# Fitting a minibinder to Fusarium Pro1

This site on the transcriptional regulatory protein Pro1, from the Fusarium oxysporum species complex, posed a mixed chemical problem: aromatic and aliphatic side chains lay beside charged arginines and loops with exposed backbone. An 80-residue minibinder had to meet them all with one surface. All structures and binding effects described here were computed, not measured.

Target sequence: MQTQMFGASTTFRIAARVFLYSLVPGFNPRQPCHMDLAEKLTTVLQHIPSGPHGFDRNLTWVYLIGGSISVPGSSFRSLFEDRLAQLGDSAKVGNIGRVATLIVEVWSQNDRLSVQSTPYIHWRDVMESKGWDFLFV

Starting binder: MSRLAELLNRLANAILEVFKENPDDSYTVAELRKLLEKYDPEATRNIFGPFGAFPELRVSKEDGKEFAEILKEIAEEISQ

This is the structural model for those sequences.
């Protein structure tokens, strides 16, 4: 079993910043600085091989963090969806499948909010509200 | 706000101490969390806890140093 690495790569540094900023009270993924960071993450990810012979399993944490704060129409959503398509049925199981399931629910809950007064819903909060306690092993 | 910055700095220092005081060059998230809880249980629970969903993710010494740097950078930014 290939164990995922945090990695010293640019994708890890960007994802770590995204995650930590999301803990700051008042976090809003639509702020230009956060959208810029998500775009940079997407650009770097485009250079990492995907598909059956790619590195998607090593990127599960990065996908979760980037996906959790990606807004409708963003390049990150397009990238992630394209990569799931490249994996085909492999994307429906294992850690990638669990991440995809969680991210879709995060998108569903946040996209419905549309009003500016409602706080951003974090992936951890979605897991709690859905009663999802699975691990990404 | 200053409380979050404090926890970020404490976690950064705990990560650096783990890799300084322990023999291995890498740990899984599960192993690292156990070690970090010995050094600073509150900072670990509040900041590092979310990684518990990825228990087999491996964190090298270099990964840990980079994460500690990011923690301190953000702590400084939010302290203003």
């Amino acid at each position: 079993m290939q164990t995922q690495m945090f990695g010293a790569s640019t994708t890890f540094r960007i994802a770590a910043r995204v995650f930590l900023y999301s803990l700051v009270p008042g976090f809003n993924p639509r702020q230009p600085c956060h959208m810029d960071l998500a775009e940079k993450l997407t650009t770097v990810l485009q250079h990492i091989p995907s598909g059956p012979h790619g590195f998607d399993r090593n990127l599960t944490w990065v996908y979760l963090i980037g996906g959790s704060i990606s807004v409708p129409g963003s390049s990150f959503r397009s990238l992630f969806e394209d990569r799931l398509a490249q994996l085909g049925d492999s994307a429906k199981v294992g850690n990638i499948g669990r991440v995809a399931t969680l991210i879709v629910e995060v998108w569903s809950q946040n996209d419905r909010l549309s009003v500016q007064s409602t706080p951003y819903i974090h992936w951890r909060d979605v897991m709690e509200s859905k009663g999802w306690d699975f691990l990404f092993v | 706000m200053s409380r979050l910055a404090e926890l970020l700095n404490r976690l950064a220092n705990a990560i650096l101490e783990v890799f300084k005081e322990n023999p291995d060059d890498s740990y899984t998230v599960a192993e690292l969390r156990k070690l970090l809880e010995k050094y600073d249980p509150e900072a670990t629970r509040n900041i590092f806890g979310p990684f518990g969903a990825f228990p087999e993710l491996r964190v090298s010494k270099e990964d840990g140093k980079e994460f500690a740097e990011i923690l301190k950078e953000i702590a400084e930014e939010i302290s203003q």

Each trial mutated the incumbent, the best design up to that point. Residues belong to the binder unless marked as the target's.

## Helices 3 and 4 and their edges

Trial 1 combined I47A and F54H. I47 had touched target L23, while F54 lay against target T60, W61, L64 and F136. Judged against the incumbent, the pair greatly diminished predicted binding. No reliable bound arrangement emerged. Both mutations probably weakened hydrophobic packing, though their effects could not be separated.

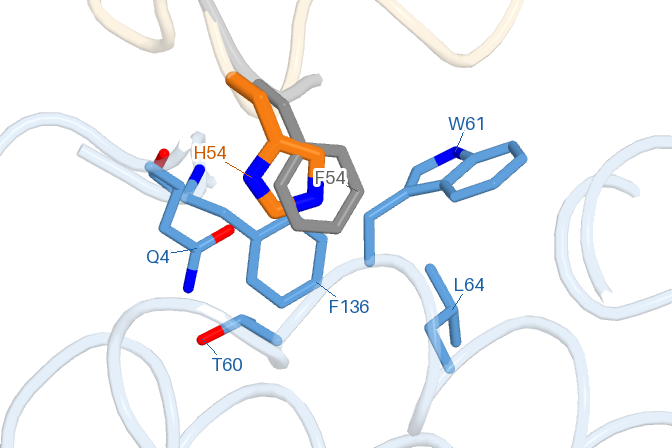
F54H overlaid on the earlier pose near target T60, W61, L64 and F136, with the old side chain gray, the new one orange and target residues blue. These views use one predicted model apiece and draw its polar contacts as dashes; the description keeps to bonds found in a majority of the models.

Trial 2 made L4E, I47L and E77Q. L4, on helix 1, had touched target V24, I47 met target L23, and E77 hydrogen-bonded to target Y21. On this prediction, the set made binding weaker. The binder shifted, E4 and L47 held no steady contact, and Q77 only grazed target Y21. Any of these losses could have contributed.

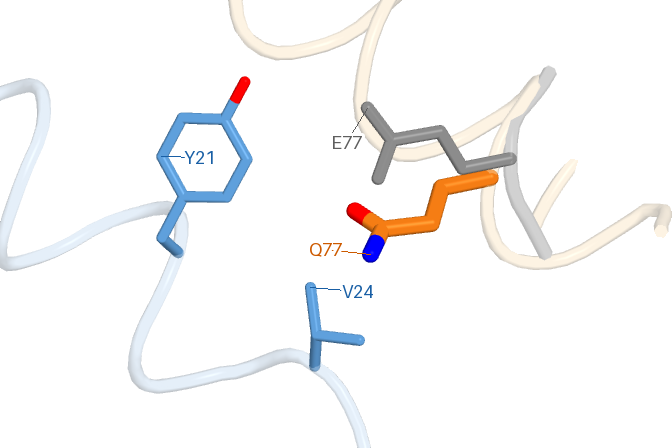
E77Q near target Y21 and V24, with the old binder overlaid on the new pose.

Trial 3 introduced L71P in helix 4, where leucine had rested on target L20. Incorporating it sharply reduced predicted affinity. The binder could not be placed with confidence, plausibly because proline, lacking a backbone NH, disrupted the helix.

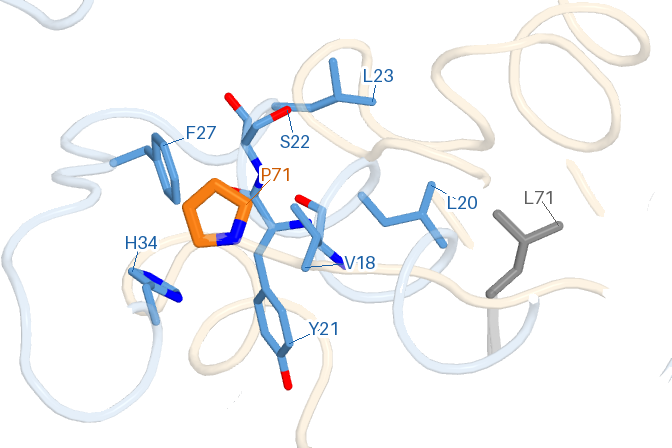
L71P overlaid on the earlier pose near target L20, Y21 and L23.

Trial 4 tested E69D, shortening a helix 4 residue that had formed a salt bridge with target R13. The computed effect was roughly neutral. D69 made no steady contact, and I70 also left target R13, suggesting that the bridge had contributed little.

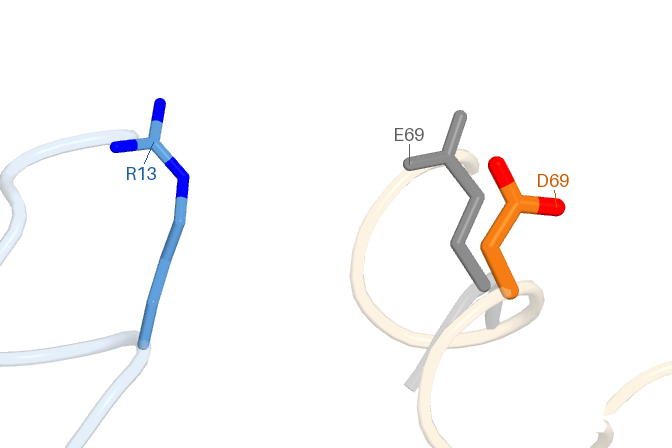
E69D beside target R13.

Trial 5 paired E56D with I70M. Loop residue E56 had touched target V137, and I70 on helix 4 had touched target R13. Following these mutations, the modelled complex showed improved binding, and both were carried forward. D56 barely reached target V137, whereas M70 spread across target R13, A16, R17 and L20. Flexible methionine may have suited this patch of nonpolar side chains and arginine stems, but neither mutation was tested alone.

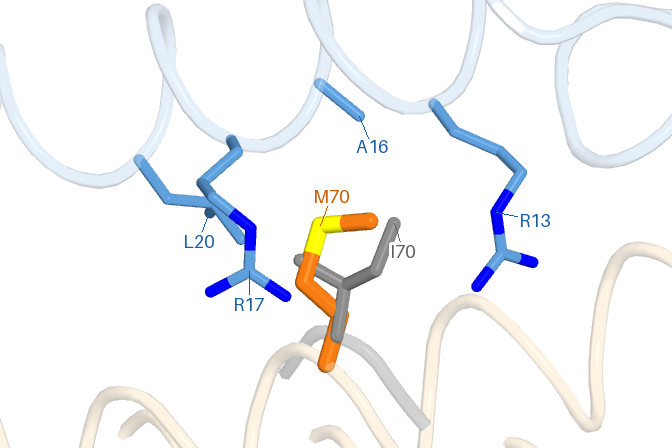
I70M among target R13, A16, R17 and L20.

## Helix 1 and the surroundings of P50

Trial 6 applied L4E alone, replacing the leucine against target V24. With it, the binder was predicted to be a looser partner. E4 touched target P25 instead, and its charge was probably a poor match for this nonpolar edge.

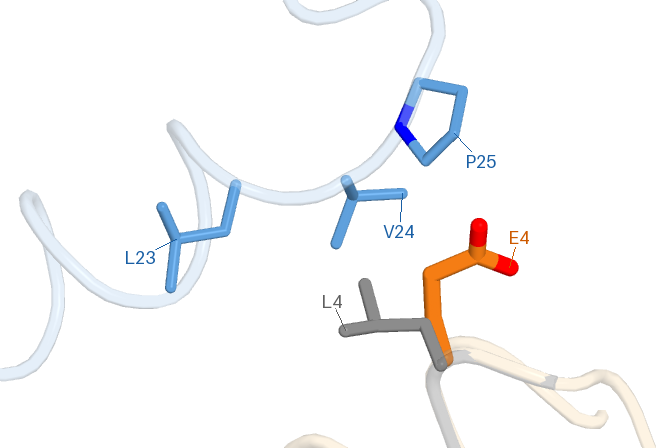
L4E near target L23, V24 and P25.

Trial 7 combined V29M and P50Y. V29 on helix 2 had made no lasting contact, while P50 on helix 3 sat against target F19, W123 and R124. Relative to the incumbent, predicted binding diminished. M29 reached target F12 and Y50 kept proline's partners, but A53 lost its backbone hydrogen bond to target F136, and I47 and F54 lost packing. The bulky tyrosine may have displaced its neighbours.

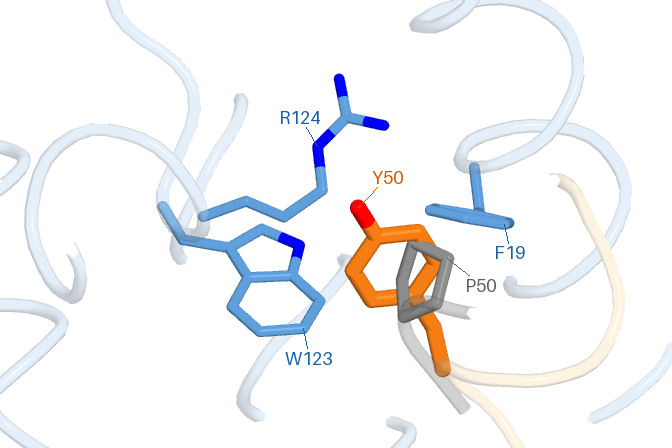
P50Y beside target F19, W123 and R124.

Trial 8 made I47V and M70I. I47 had met target L23, and M70 had covered target R13, A16, R17 and L20. Binding came out weaker in the prediction. V47 only brushed the target, and I70 retained target R13 and R17 without target A16 or L20. Shorter reach at either position could have been responsible.

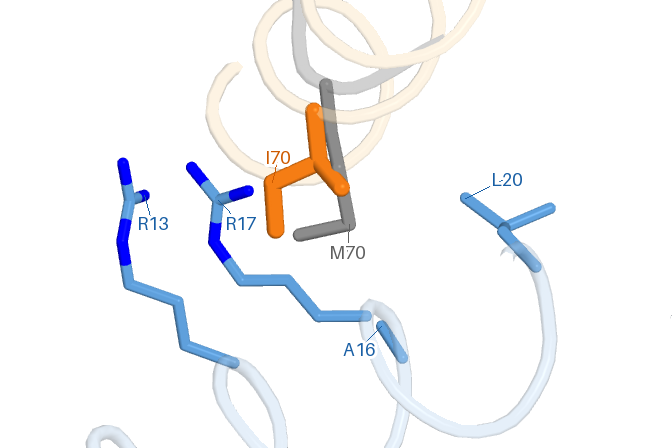
M70I among target R13, A16, R17 and L20.

Trial 9 tested L4Y at the contact with target V24. The modelled binder was an essentially unchanged partner. Y4 leaned on target P25, and I47 lost target L23. Since glutamate had also moved to target P25, its penalty seemed more likely to reflect charge than relocation.

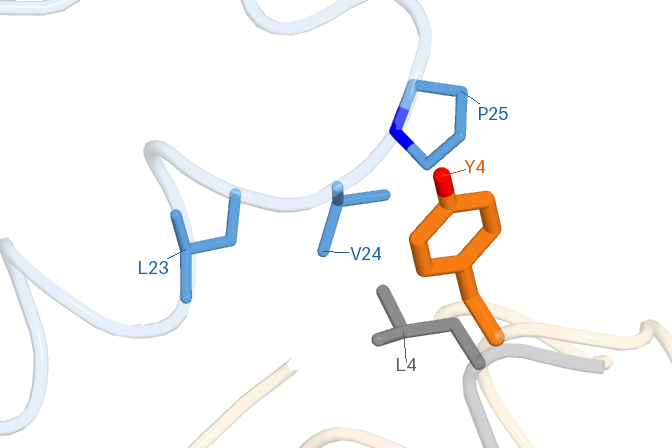
L4Y near target L23, V24 and P25.

## Helix 3, strand 2 and the near end of helix 4

Trial 10 combined P50L, R58F and E66N. P50 had touched target F19, W123 and R124, R58 had skimmed target T3, Q4 and M5, and E66 had paired with target R13. The set was computed to be unfavorable. L50 exchanged target W123 for target L23, F58 made a backbone hydrogen bond with target F6, and N66 touched target R13 without a salt bridge. I47 lost target L23, perhaps through crowding by L50.

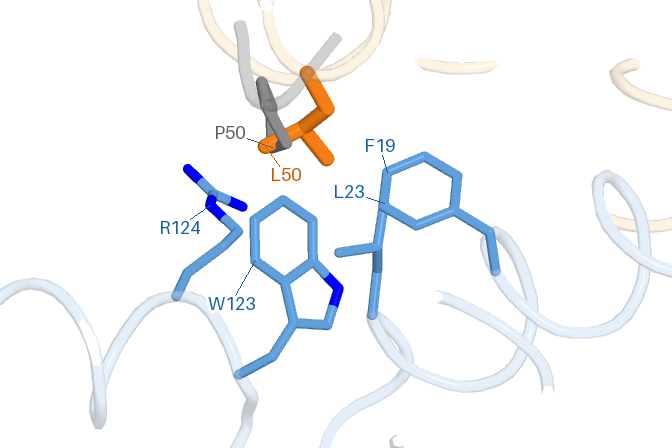
P50L near target F19, L23, W123 and R124.

Trial 11 changed the same residues, with the same starting contacts, through P50G, R58Q and E66A. Afterwards, the complex showed about the same predicted binding. The new residues touched the target only lightly, while D63 gained a hydrogen bond to the backbone of target G7. The E66 salt bridge appeared dispensable here, and position 50 seemed to tolerate shrinking better than growing.

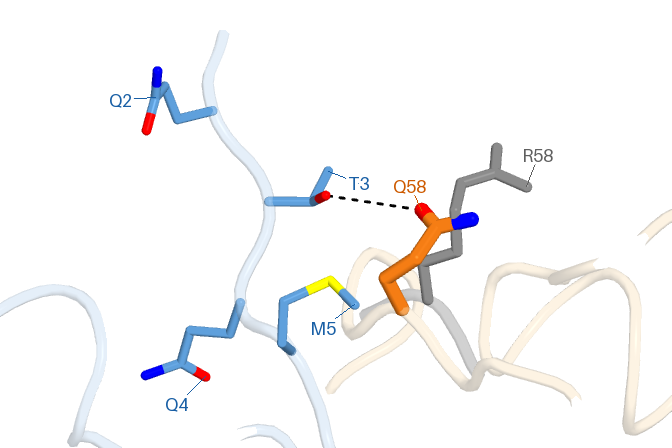
R58Q beside target T3, Q4 and M5.

## Along helix 4

Trial 12 introduced M70Y and I74Y. M70 had lain across target R13, A16, R17 and L20, and I74 against target R17, L20 and Y21. The result was predicted to be a far looser partner. No dependable complex formed, possibly because rings on successive turns were too bulky for the space between the helices.

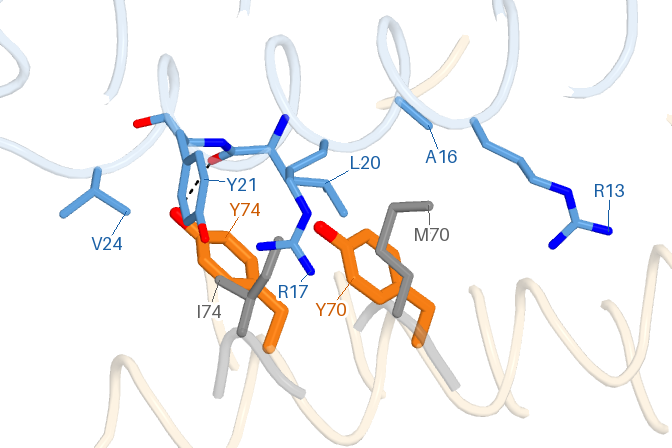
M70Y and I74Y near target R13, A16, R17, L20 and Y21.

Trial 13 tested I74V, trimming the side chain against target R17, L20 and Y21. Judged against the incumbent, it improved predicted binding and was kept. V74 held target L20 and Y21 but released target R17, which gained a salt bridge with E77. L4 also reached target L23. Removing a methyl group may have given the arginine room to pair.

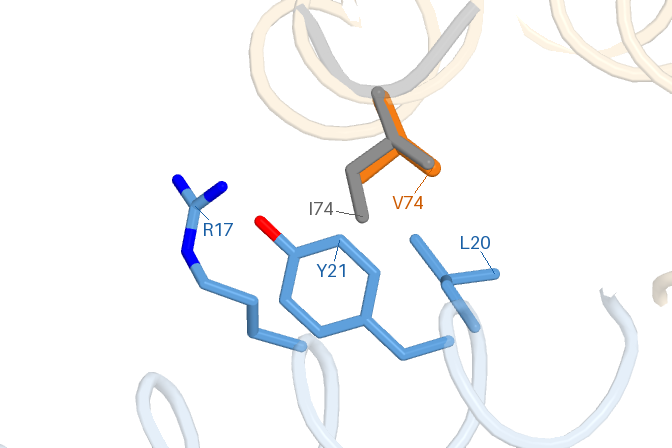
I74V beside target R17, L20 and Y21.

Trial 14 combined P50V, D63K and V74I. P50 had met target F19, W123 and R124, D63 target F6 and G7, and V74 target L20 and Y21. On this prediction, binding became much weaker. V50 lost target W123, K63 moved to hydrogen-bond with target S9, and I74 again touched target R17. Undoing I74V probably cost something, but the shares were unresolved.

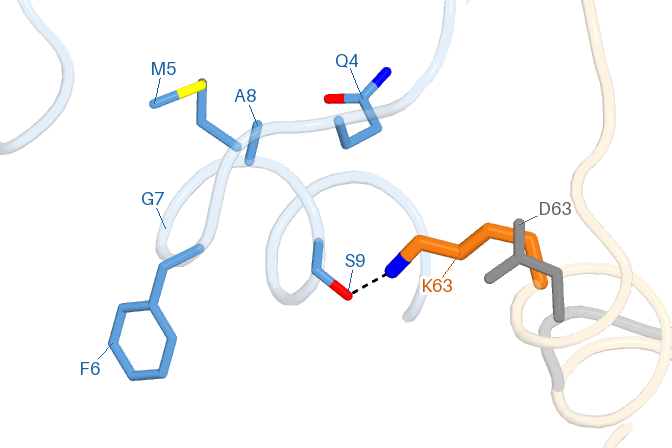
D63K near target F6, G7, A8 and S9.

## The aromatic centre and its rim

Trial 15 made L4Q, L57M and E66D. L4 had touched target L23 and V24, loop residue L57 had met target Q4, F6 and F12, and E66 by then only grazed target G7. The combination was favorable in the prediction and became the incumbent. The binder's Q4 hydrogen-bonded to the backbone of target L23 and touched target V24 and P25. M57 traded target F12 for target W61, and D66 formed a salt bridge with target R13. The neutral amide, the flexible thioether or the charge pair could each have helped.

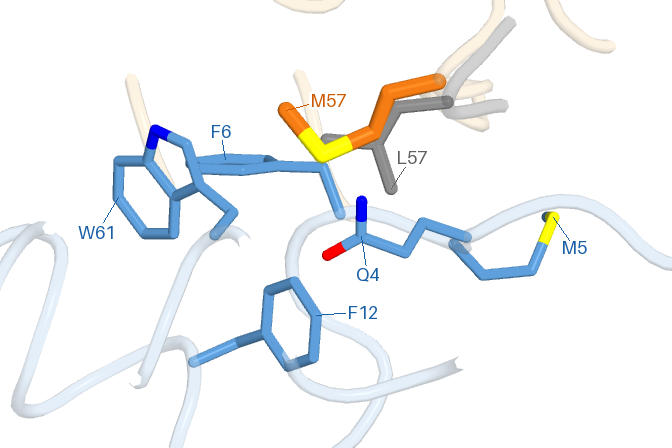
L57M among target Q4, F6, F12 and W61.

Trial 16 combined F51G, P55W and E73W. F51 had nestled among target F6, F19 and W61, P55 had touched target L135 and V137, and E73 had paired with target R17. Following the mutations, modelled binding was severely impaired. No trustworthy placement remained. An emptied aromatic pocket, an altered loop and a lost salt bridge were all plausible causes.

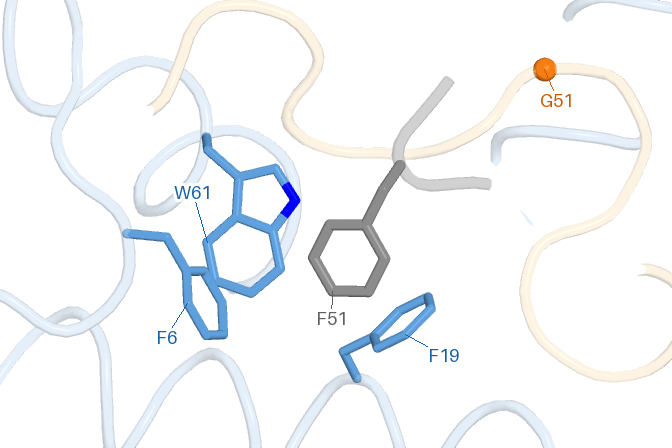
F51G overlaid on the earlier pose among target F6, F19 and W61.

Trial 17 applied P50I alone, at the contact with target F19, W123 and R124. It made the binder a much looser predicted partner. I50 kept those neighbours and added target L23 and H122, but the binder's Q4 lost its hydrogen bond to target L23. As the earlier substitutions here had suggested, a side chain larger than proline probably disturbed the surrounding fit despite touching more of the target.

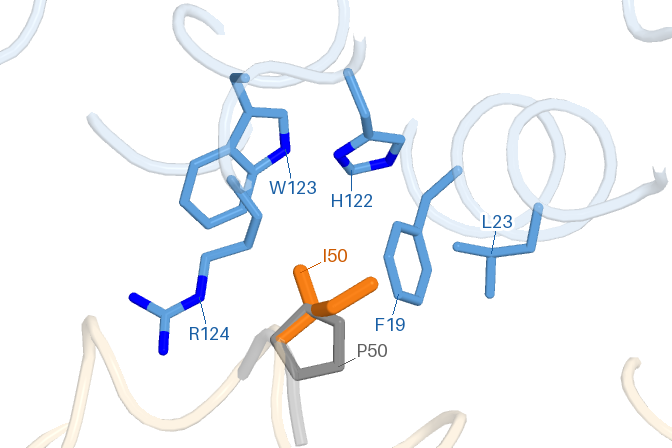
P50I near target F19, L23, H122, W123 and R124.

Trial 18 made P55K, F67W and L71R. P55 had rested on target L135 and V137, F67 on target F6, A16 and L20, and L71 on target L20. Incorporating the set greatly reduced expected affinity. The binding geometry became uncertain, probably because charge and extra bulk were forced into close nonpolar contacts.

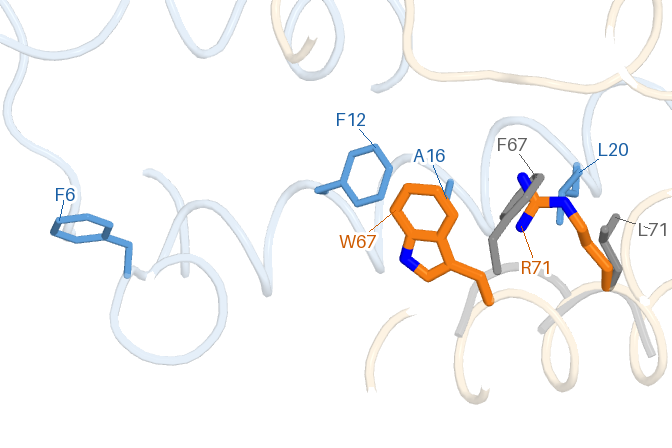
F67W and L71R overlaid on the earlier pose near target F6, F12, A16 and L20.

## The whole interface

The best design came from trial 15 and carried L4Q, E56D, L57M, E66D, I70M and I74V. Its predicted binding was far better than that of the starting binder, and its interface was modelled with confidence.

Final binder: MSRQAELLNRLANAILEVFKENPDDSYTVAELRKLLEKYDPEATRNIFGPFGAFPDMRVSKEDGKDFAEMLKEVAEEISQ

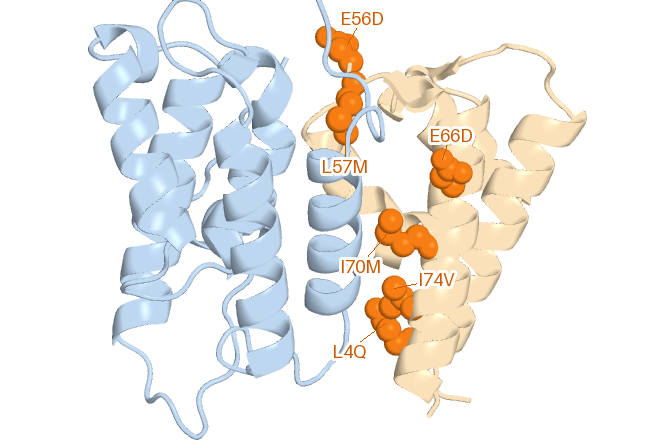
The final complex, with the target pale blue, the binder pale orange and side chains that differ from the start as orange spheres.

The predictions favored a hydrophobic centre, with F51 and F54 around target W61, I47 on target L23, P55 on target L135 and V137, and F67 and L71 on target L20. Backbone hydrogen bonds tied A53 to target F136 and R58 to target Q4 and F6. Compact residues suited the tight spots: proline at 50 and valine at 74. The preferred design also had flexible methionines at 57 and 70, a neutral hydrogen-bond donor at 4, and acids at 66, 73 and 77 facing target R13 and R17, although support for these came from combined mutations.

The predictions disfavored larger side chains at 50, negative charge at 4, proline at 71 and paired tyrosines at 70 and 74. They also went strongly against combinations that stripped the hydrophobic centre or placed charges within it.